Biochemist: The target is the C-terminal domain of an actinomycete MT1864/Rv1816-like HTH-type transcriptional regulator: MSGWIFASPIAPPNRRPGSVRHQAALRIEQVLFDLTVELWRTQPFAVHDLAHLPTSLREQLTAYSAAIDGRLPAETAHIFLSCWSRLYGLLCMEILHQLDFAYTDLEPVFEECLRDLAVALGIDDTAA

The starting design is a 94-residue minibinder: MKHEKKIALVGFFLGYLREIFRVLKIYLRLIFDIDDYDDDDIFFIKIDDDDDDDGDGSDYLEKIIVALFDFILKKIRAMYKRMMDKFRKEVEKQ

What is the site like?

Structural biologist: It is mostly helical, with hydrophobic target residues such as L35, L91 and L114 and charged ones such as R21 and E111. The starting binder has no reliable placement there. Every structure and binding effect here is predicted, not measured.

Biochemist: What does Y16R+F21V do, in the binder's first helix?

Structural biologist: Neither original residue has dependable contacts. The variant comes out behind in the prediction and stays unplaced, so no contact explains why.

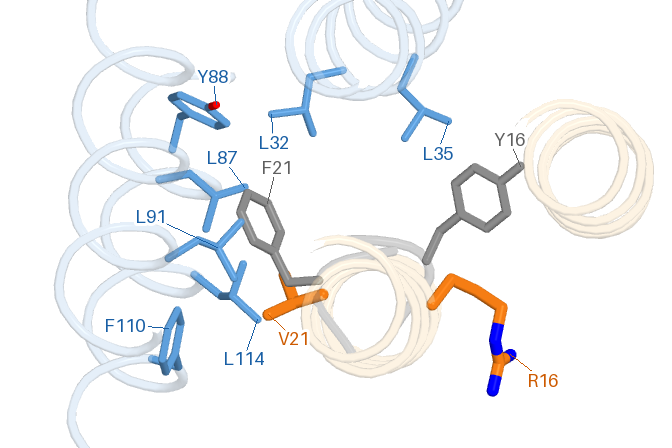
Y16R+F21V near target L35 and Y88, with old side chains gray, new ones orange and target residues blue. Only one of the repeated predictions is pictured each time, with dashes for its possible hydrogen bonds; some don't hold up in repeat predictions, and the text doesn't count them.

Biochemist: And R18M+L73F, one mutation in each helix?

Structural biologist: Again there are no known partners to lose. It is a poorer predicted binder, and the added hydrophobic character brings no settled pose.

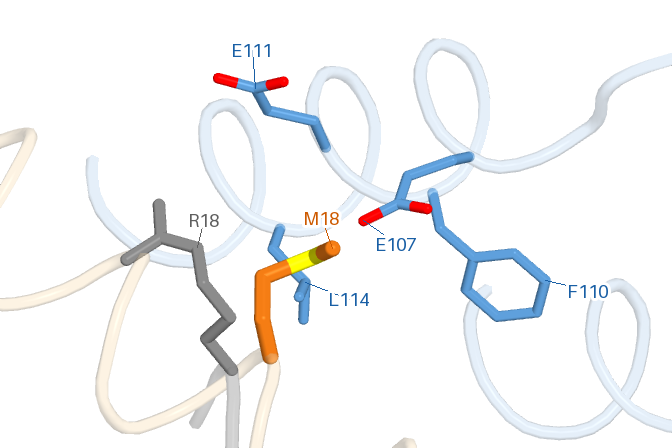
R18M near target E111 and L114.

Biochemist: How about F13M+K25D, in the first helix?

Structural biologist: Trading an aromatic ring and reversing a charge is computed to be unfavorable. With neither version docked convincingly, the cause is unclear.

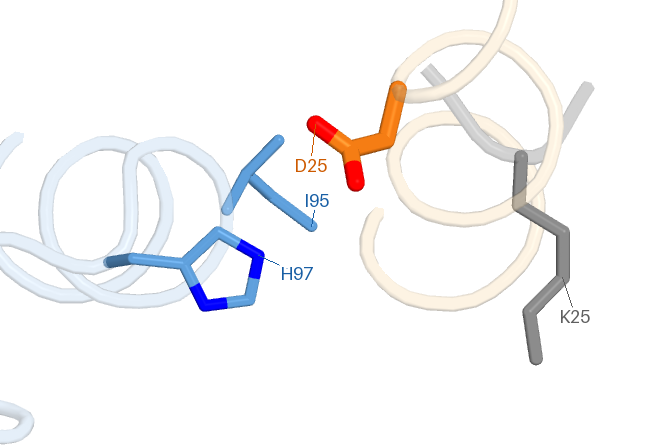
K25D near target I95 and H97, with the old binder overlaid on the new pose.

Biochemist: V10Q+L14R+R18H makes that helix more polar.

Structural biologist: It comes out about level in the prediction. Placement is uncertain before and after, so the starting design remains the incumbent.

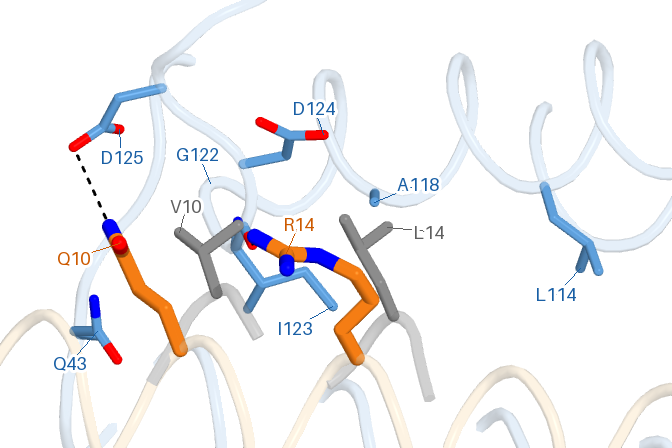
V10Q+L14R near target L114, A118 and I123.

Biochemist: What about F32R in the first helix with M84V+E92A in the second?

Structural biologist: From that unplaced start, the variant comes out far ahead in the prediction and becomes the incumbent, with a definite pose. Binder R32 packs against target I95 and hydrogen-bonds to its backbone and to H97. V84 touches target E38, while A92 has no steady partner. The arginine may anchor the helix, but no mutation is isolated.

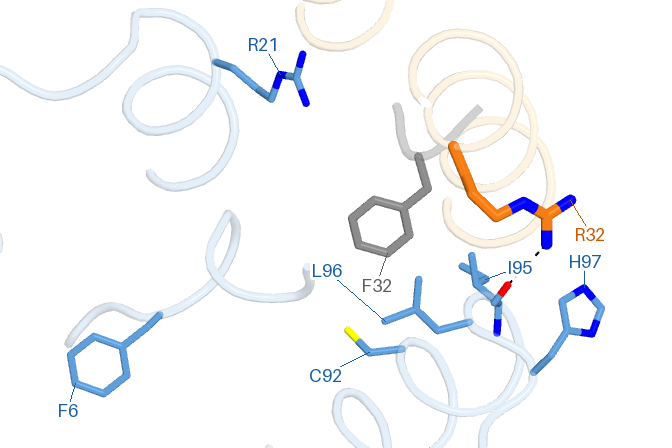
F32R near target I95 and H97.

Biochemist: R18H+R32T replaces that arginine and binder R18, which salt-bridges target E111 and rests against L114.

Structural biologist: It is a much poorer predicted binder, and the pose becomes uncertain. Shorter side chains probably cannot reach those polar partners. R18H appeared in a neutral variant earlier, but without an established interface to disrupt.

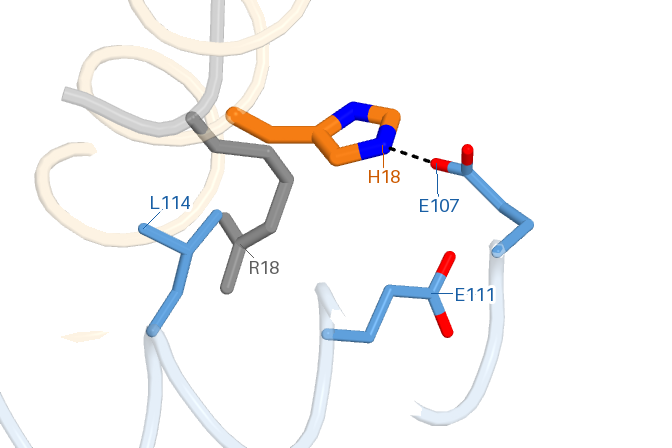
R18H near target E111 and L114.

Biochemist: And V10A+L28P+R88K? Binder V10 meets target L121 and I123, L28 meets I95, and R88 has no steady partner.

Structural biologist: That is computed to be strongly unfavorable, leaving no reliable pose. Proline lacks the backbone NH a helix needs and alanine offers less packing, so either could contribute.

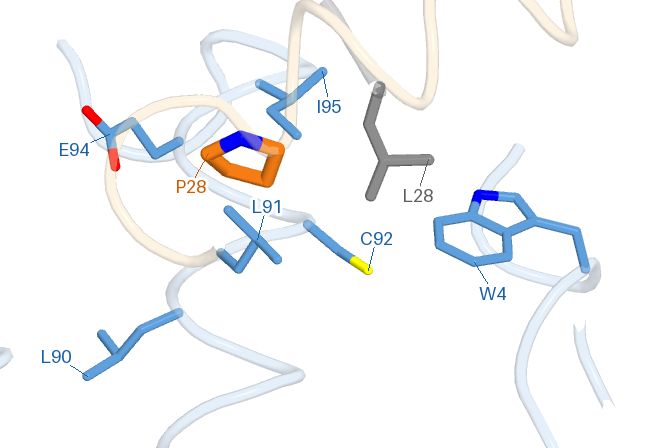
L28P near target L91 and I95, with the variant overlaid on the earlier pose.

Biochemist: Y80K+M83W+F87H alters the second helix, where those residues cover target V31, D34, L35, E38 and L39, plus T42.

Structural biologist: It falls far behind in the prediction. Binder K80 gains a salt bridge to target D34 but leaves V31, W83 only grazes the surface, and H87 keeps just T42. Several contacts with target R21 also vanish. One ion pair apparently cannot replace that packing.

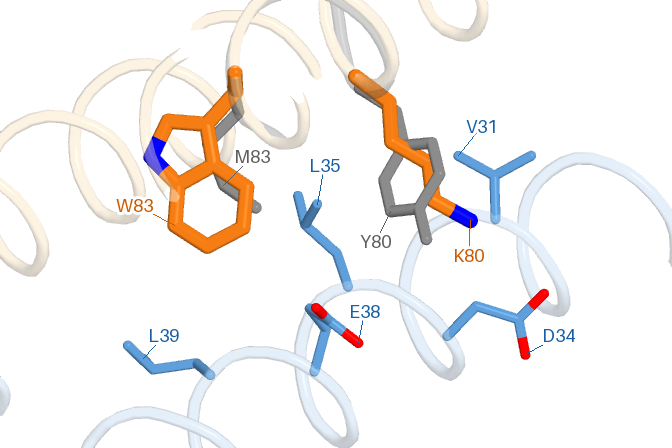
Y80K+M83W near target D34, L35 and E38.

Biochemist: L24V+E62D shortens two side chains. Binder L24 touches target L91, and E62 packs and pairs with target R21.

Structural biologist: Predicted binding is much poorer. V24 touches target I28 and L91, and D62 keeps the salt bridge, but neither D62 nor binder F69 packs against R21. Side-chain length may matter alongside charge, though the contacts only partly explain so large a drop.

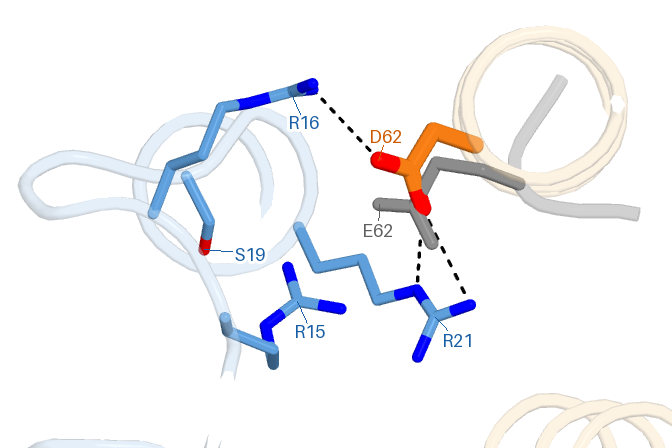
E62D near target R16 and R21.

Biochemist: What of F13Y+L28M? Binder F13 sits among target L35, T36, L39 and F80, and L28 against I95.

Structural biologist: This is a better predicted binder and the new incumbent. Y13 keeps the ring's contacts and adds a hydrogen bond to target T36, while flexible M28 reaches both L91 and I95. Either gain could outweigh binder F21 losing target W84.

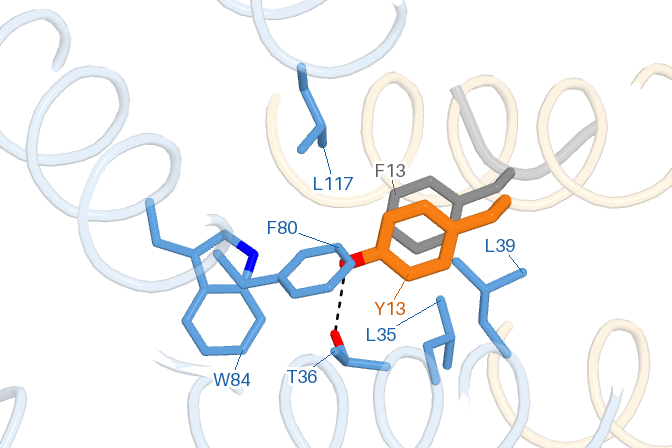
F13Y near target L35, T36 and L39.

Biochemist: Y13S+Y27L+F87L removes that tyrosine, binder Y27, which brushes target R21 and A24, and F87, now against T42.

Structural biologist: It comes out far behind in the prediction, with no dependable placement. Serine retains a hydroxyl but cannot fill a ring's space, a plausible cause, although three aromatics go at once.

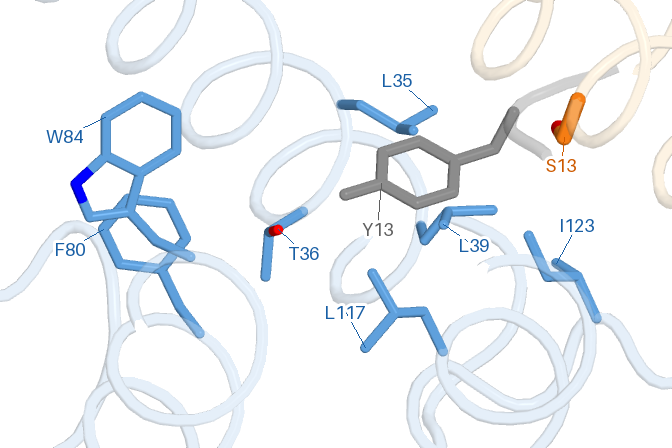
Y13S near target L35, T36 and F80.

Biochemist: And V66L+L73E+R77K? Binder V66 touches target V20, L73 touches R27 and I28, and R77 pairs with D34.

Structural biologist: Predicted binding is essentially unchanged, so the incumbent stays. L66 adds target R21, E73 trades I28 for a salt bridge to R27, and K77 swaps its D34 bridge for packing against V31. Gains and losses may cancel.

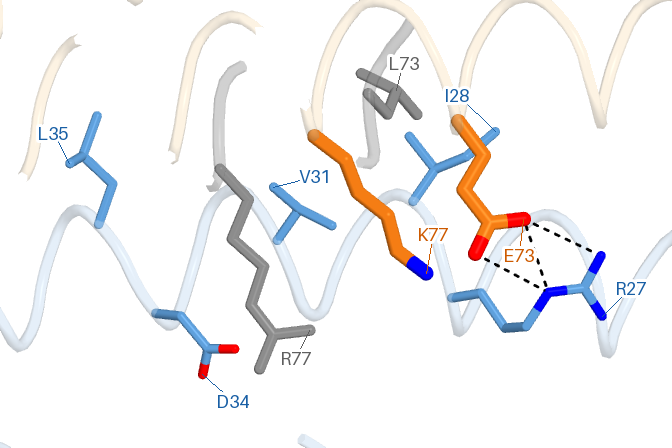
L73E+R77K near target R27, V31 and D34.

Biochemist: Y16F+V66L repeats that leucine and changes binder Y16, which only skims target L35.

Structural biologist: The pair is computed to be favorable and is carried forward. F16 nestles against target L32 and L35, perhaps more easily without a hydroxyl, and L66 again spans V20 and R21. Neither appears alone, so the credit stays shared.

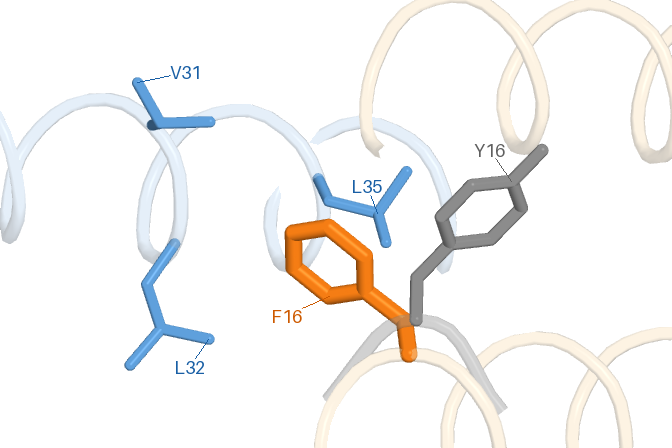
Y16F near target L32 and L35.

Biochemist: What about L9F+I65R? Binder L9 lies against target Q43, and I65 against R21.

Structural biologist: The variant is a far poorer predicted binder. F9 adds target L39 and F45, but R65 puts a positive charge beside R21, and binder E62, L66 and F69 stop packing there. Repulsion is the likely reason.

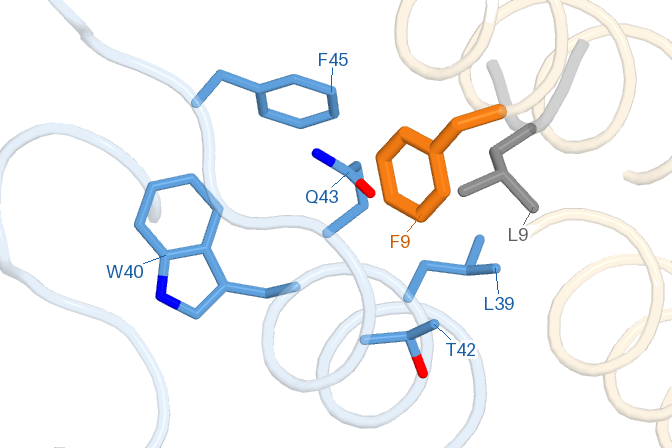
L9F near target L39, Q43 and F45.

Biochemist: F21I+E62L+I65A changes two partners of target R21, plus binder F21, which sits among target L87, Y88, L91 and F110.

Structural biologist: It is computed to be very unfavorable. The pose shifts, I21 keeps only L87 and F110, L62 touches target V20 instead of R21, and A65 loses steady contact. Both patches are probably undermined.

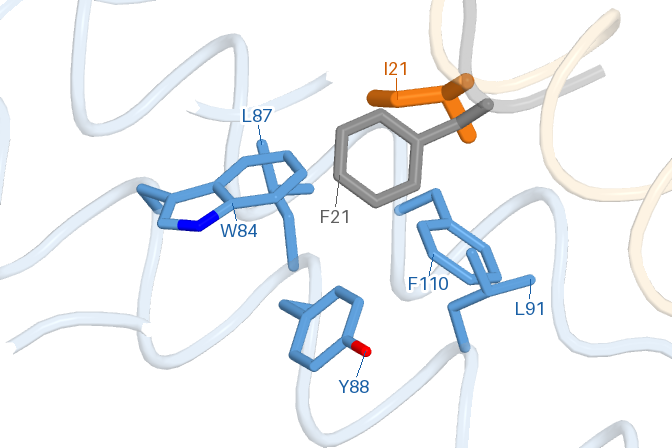
F21I near target L87, Y88 and F110.

Biochemist: And K6S+F69V? Binder K6 touches target Q43, G122 and I123 and hydrogen-bonds to the L121 backbone. F69 covers R21, A24, A25 and I28.

Structural biologist: That lands far behind in the prediction. The binder shifts, with S6 keeping only Q43, now hydrogen-bonded, and V69 only I28. Both replacements seem too small to span their sites.

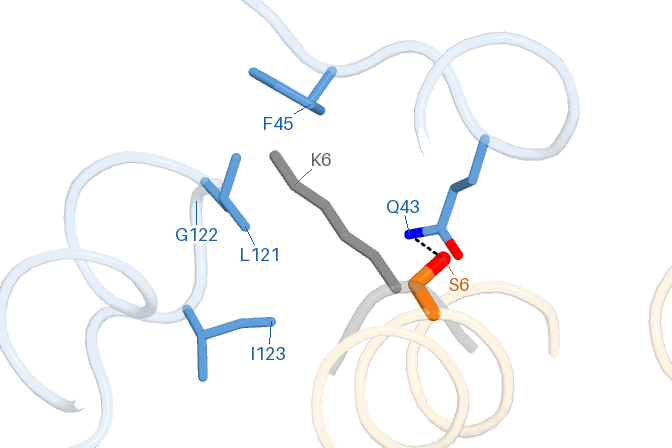
K6S near target Q43, L121 and I123.

Biochemist: K6N+Y13W+D36N changes that lysine, the tyrosine bonded to target T36, and binder D36, which has no steady partner.

Structural biologist: Predicted binding is again much poorer. In a shifted pose, N6 meets target F45 and A46, W13 moves to L39, W40 and F45, and N36 stays unengaged. The T36 bond disappears, and binder L14 and L17 leave target L114. Tryptophan may be too bulky for the original seat.

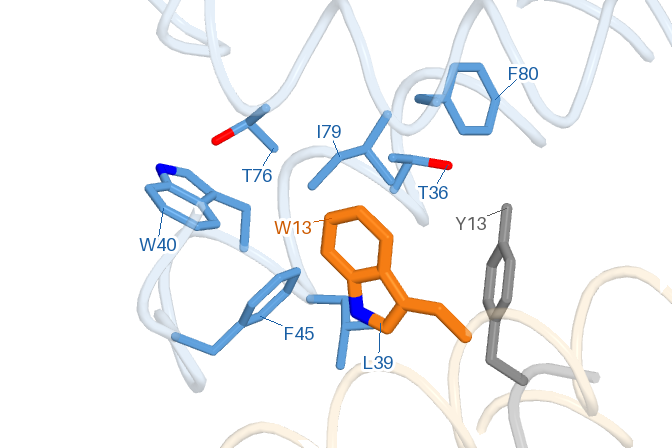
Y13W near target L39, W40 and F45.

Biochemist: What does F21L+D36Q do to binder F21's hydrophobic cluster and the unengaged D36?

Structural biologist: It is computed to be strongly unfavorable. L21 keeps only target L87, and binder Y13 and L14 lose target L117 and L114, respectively. Since Q36 also lacks a steady partner, the missing ring is the likelier cause, consistent with the F21I variant.

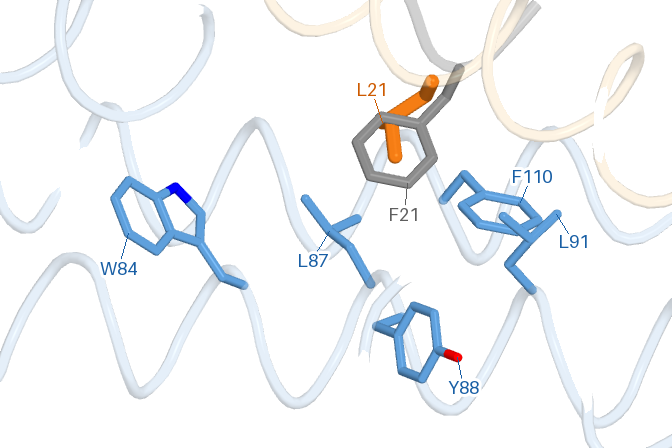
F21L near target L87, Y88 and L91.

Biochemist: Which design is best overall?

Structural biologist: The incumbent carrying F13Y+Y16F+L28M+F32R+V66L+M84V+E92A, far ahead of the start in the prediction and confidently placed: MKHEKKIALVGFYLGFLREIFRVLKIYMRLIRDIDDYDDDDIFFIKIDDDDDDDGDGSDYLEKIILALFDFILKKIRAMYKRMVDKFRKEVAKQ

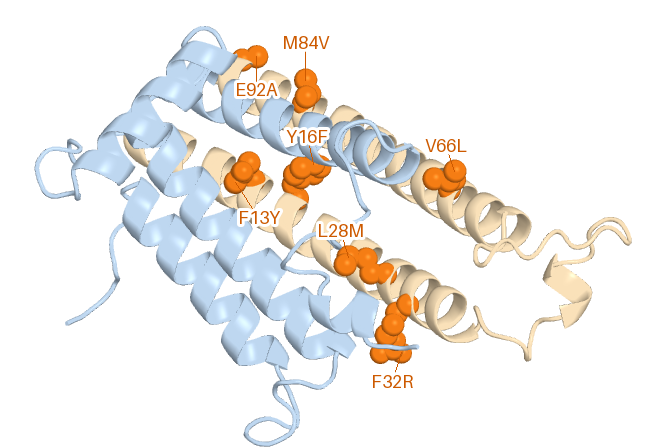
The final complex, with the target pale blue, the binder pale orange and mutated side chains as orange spheres.

Biochemist: So what does this target want?

Structural biologist: The predictions favor a hydrophobic face on the binder's first helix: tyrosine at 13 for target L35 and T36, phenylalanine at 16 for L32, phenylalanine at 21 for the cluster around Y88, and methionine at 28 for L91 and I95. Long basic residues flank it, with binder K6, R18 and R32 reaching the target's L121 backbone, E111 and I95 backbone, respectively.

On the second helix, they favor binder E62, I65, L66 and F69 around target R21, and Y80, M83 and F87 over target L35. They disfavor positive charge beside target R21, proline within the first helix, smaller replacements for the aromatic anchors, and tryptophan at 13. Because mutations came in groups, each single-position preference remains an inference.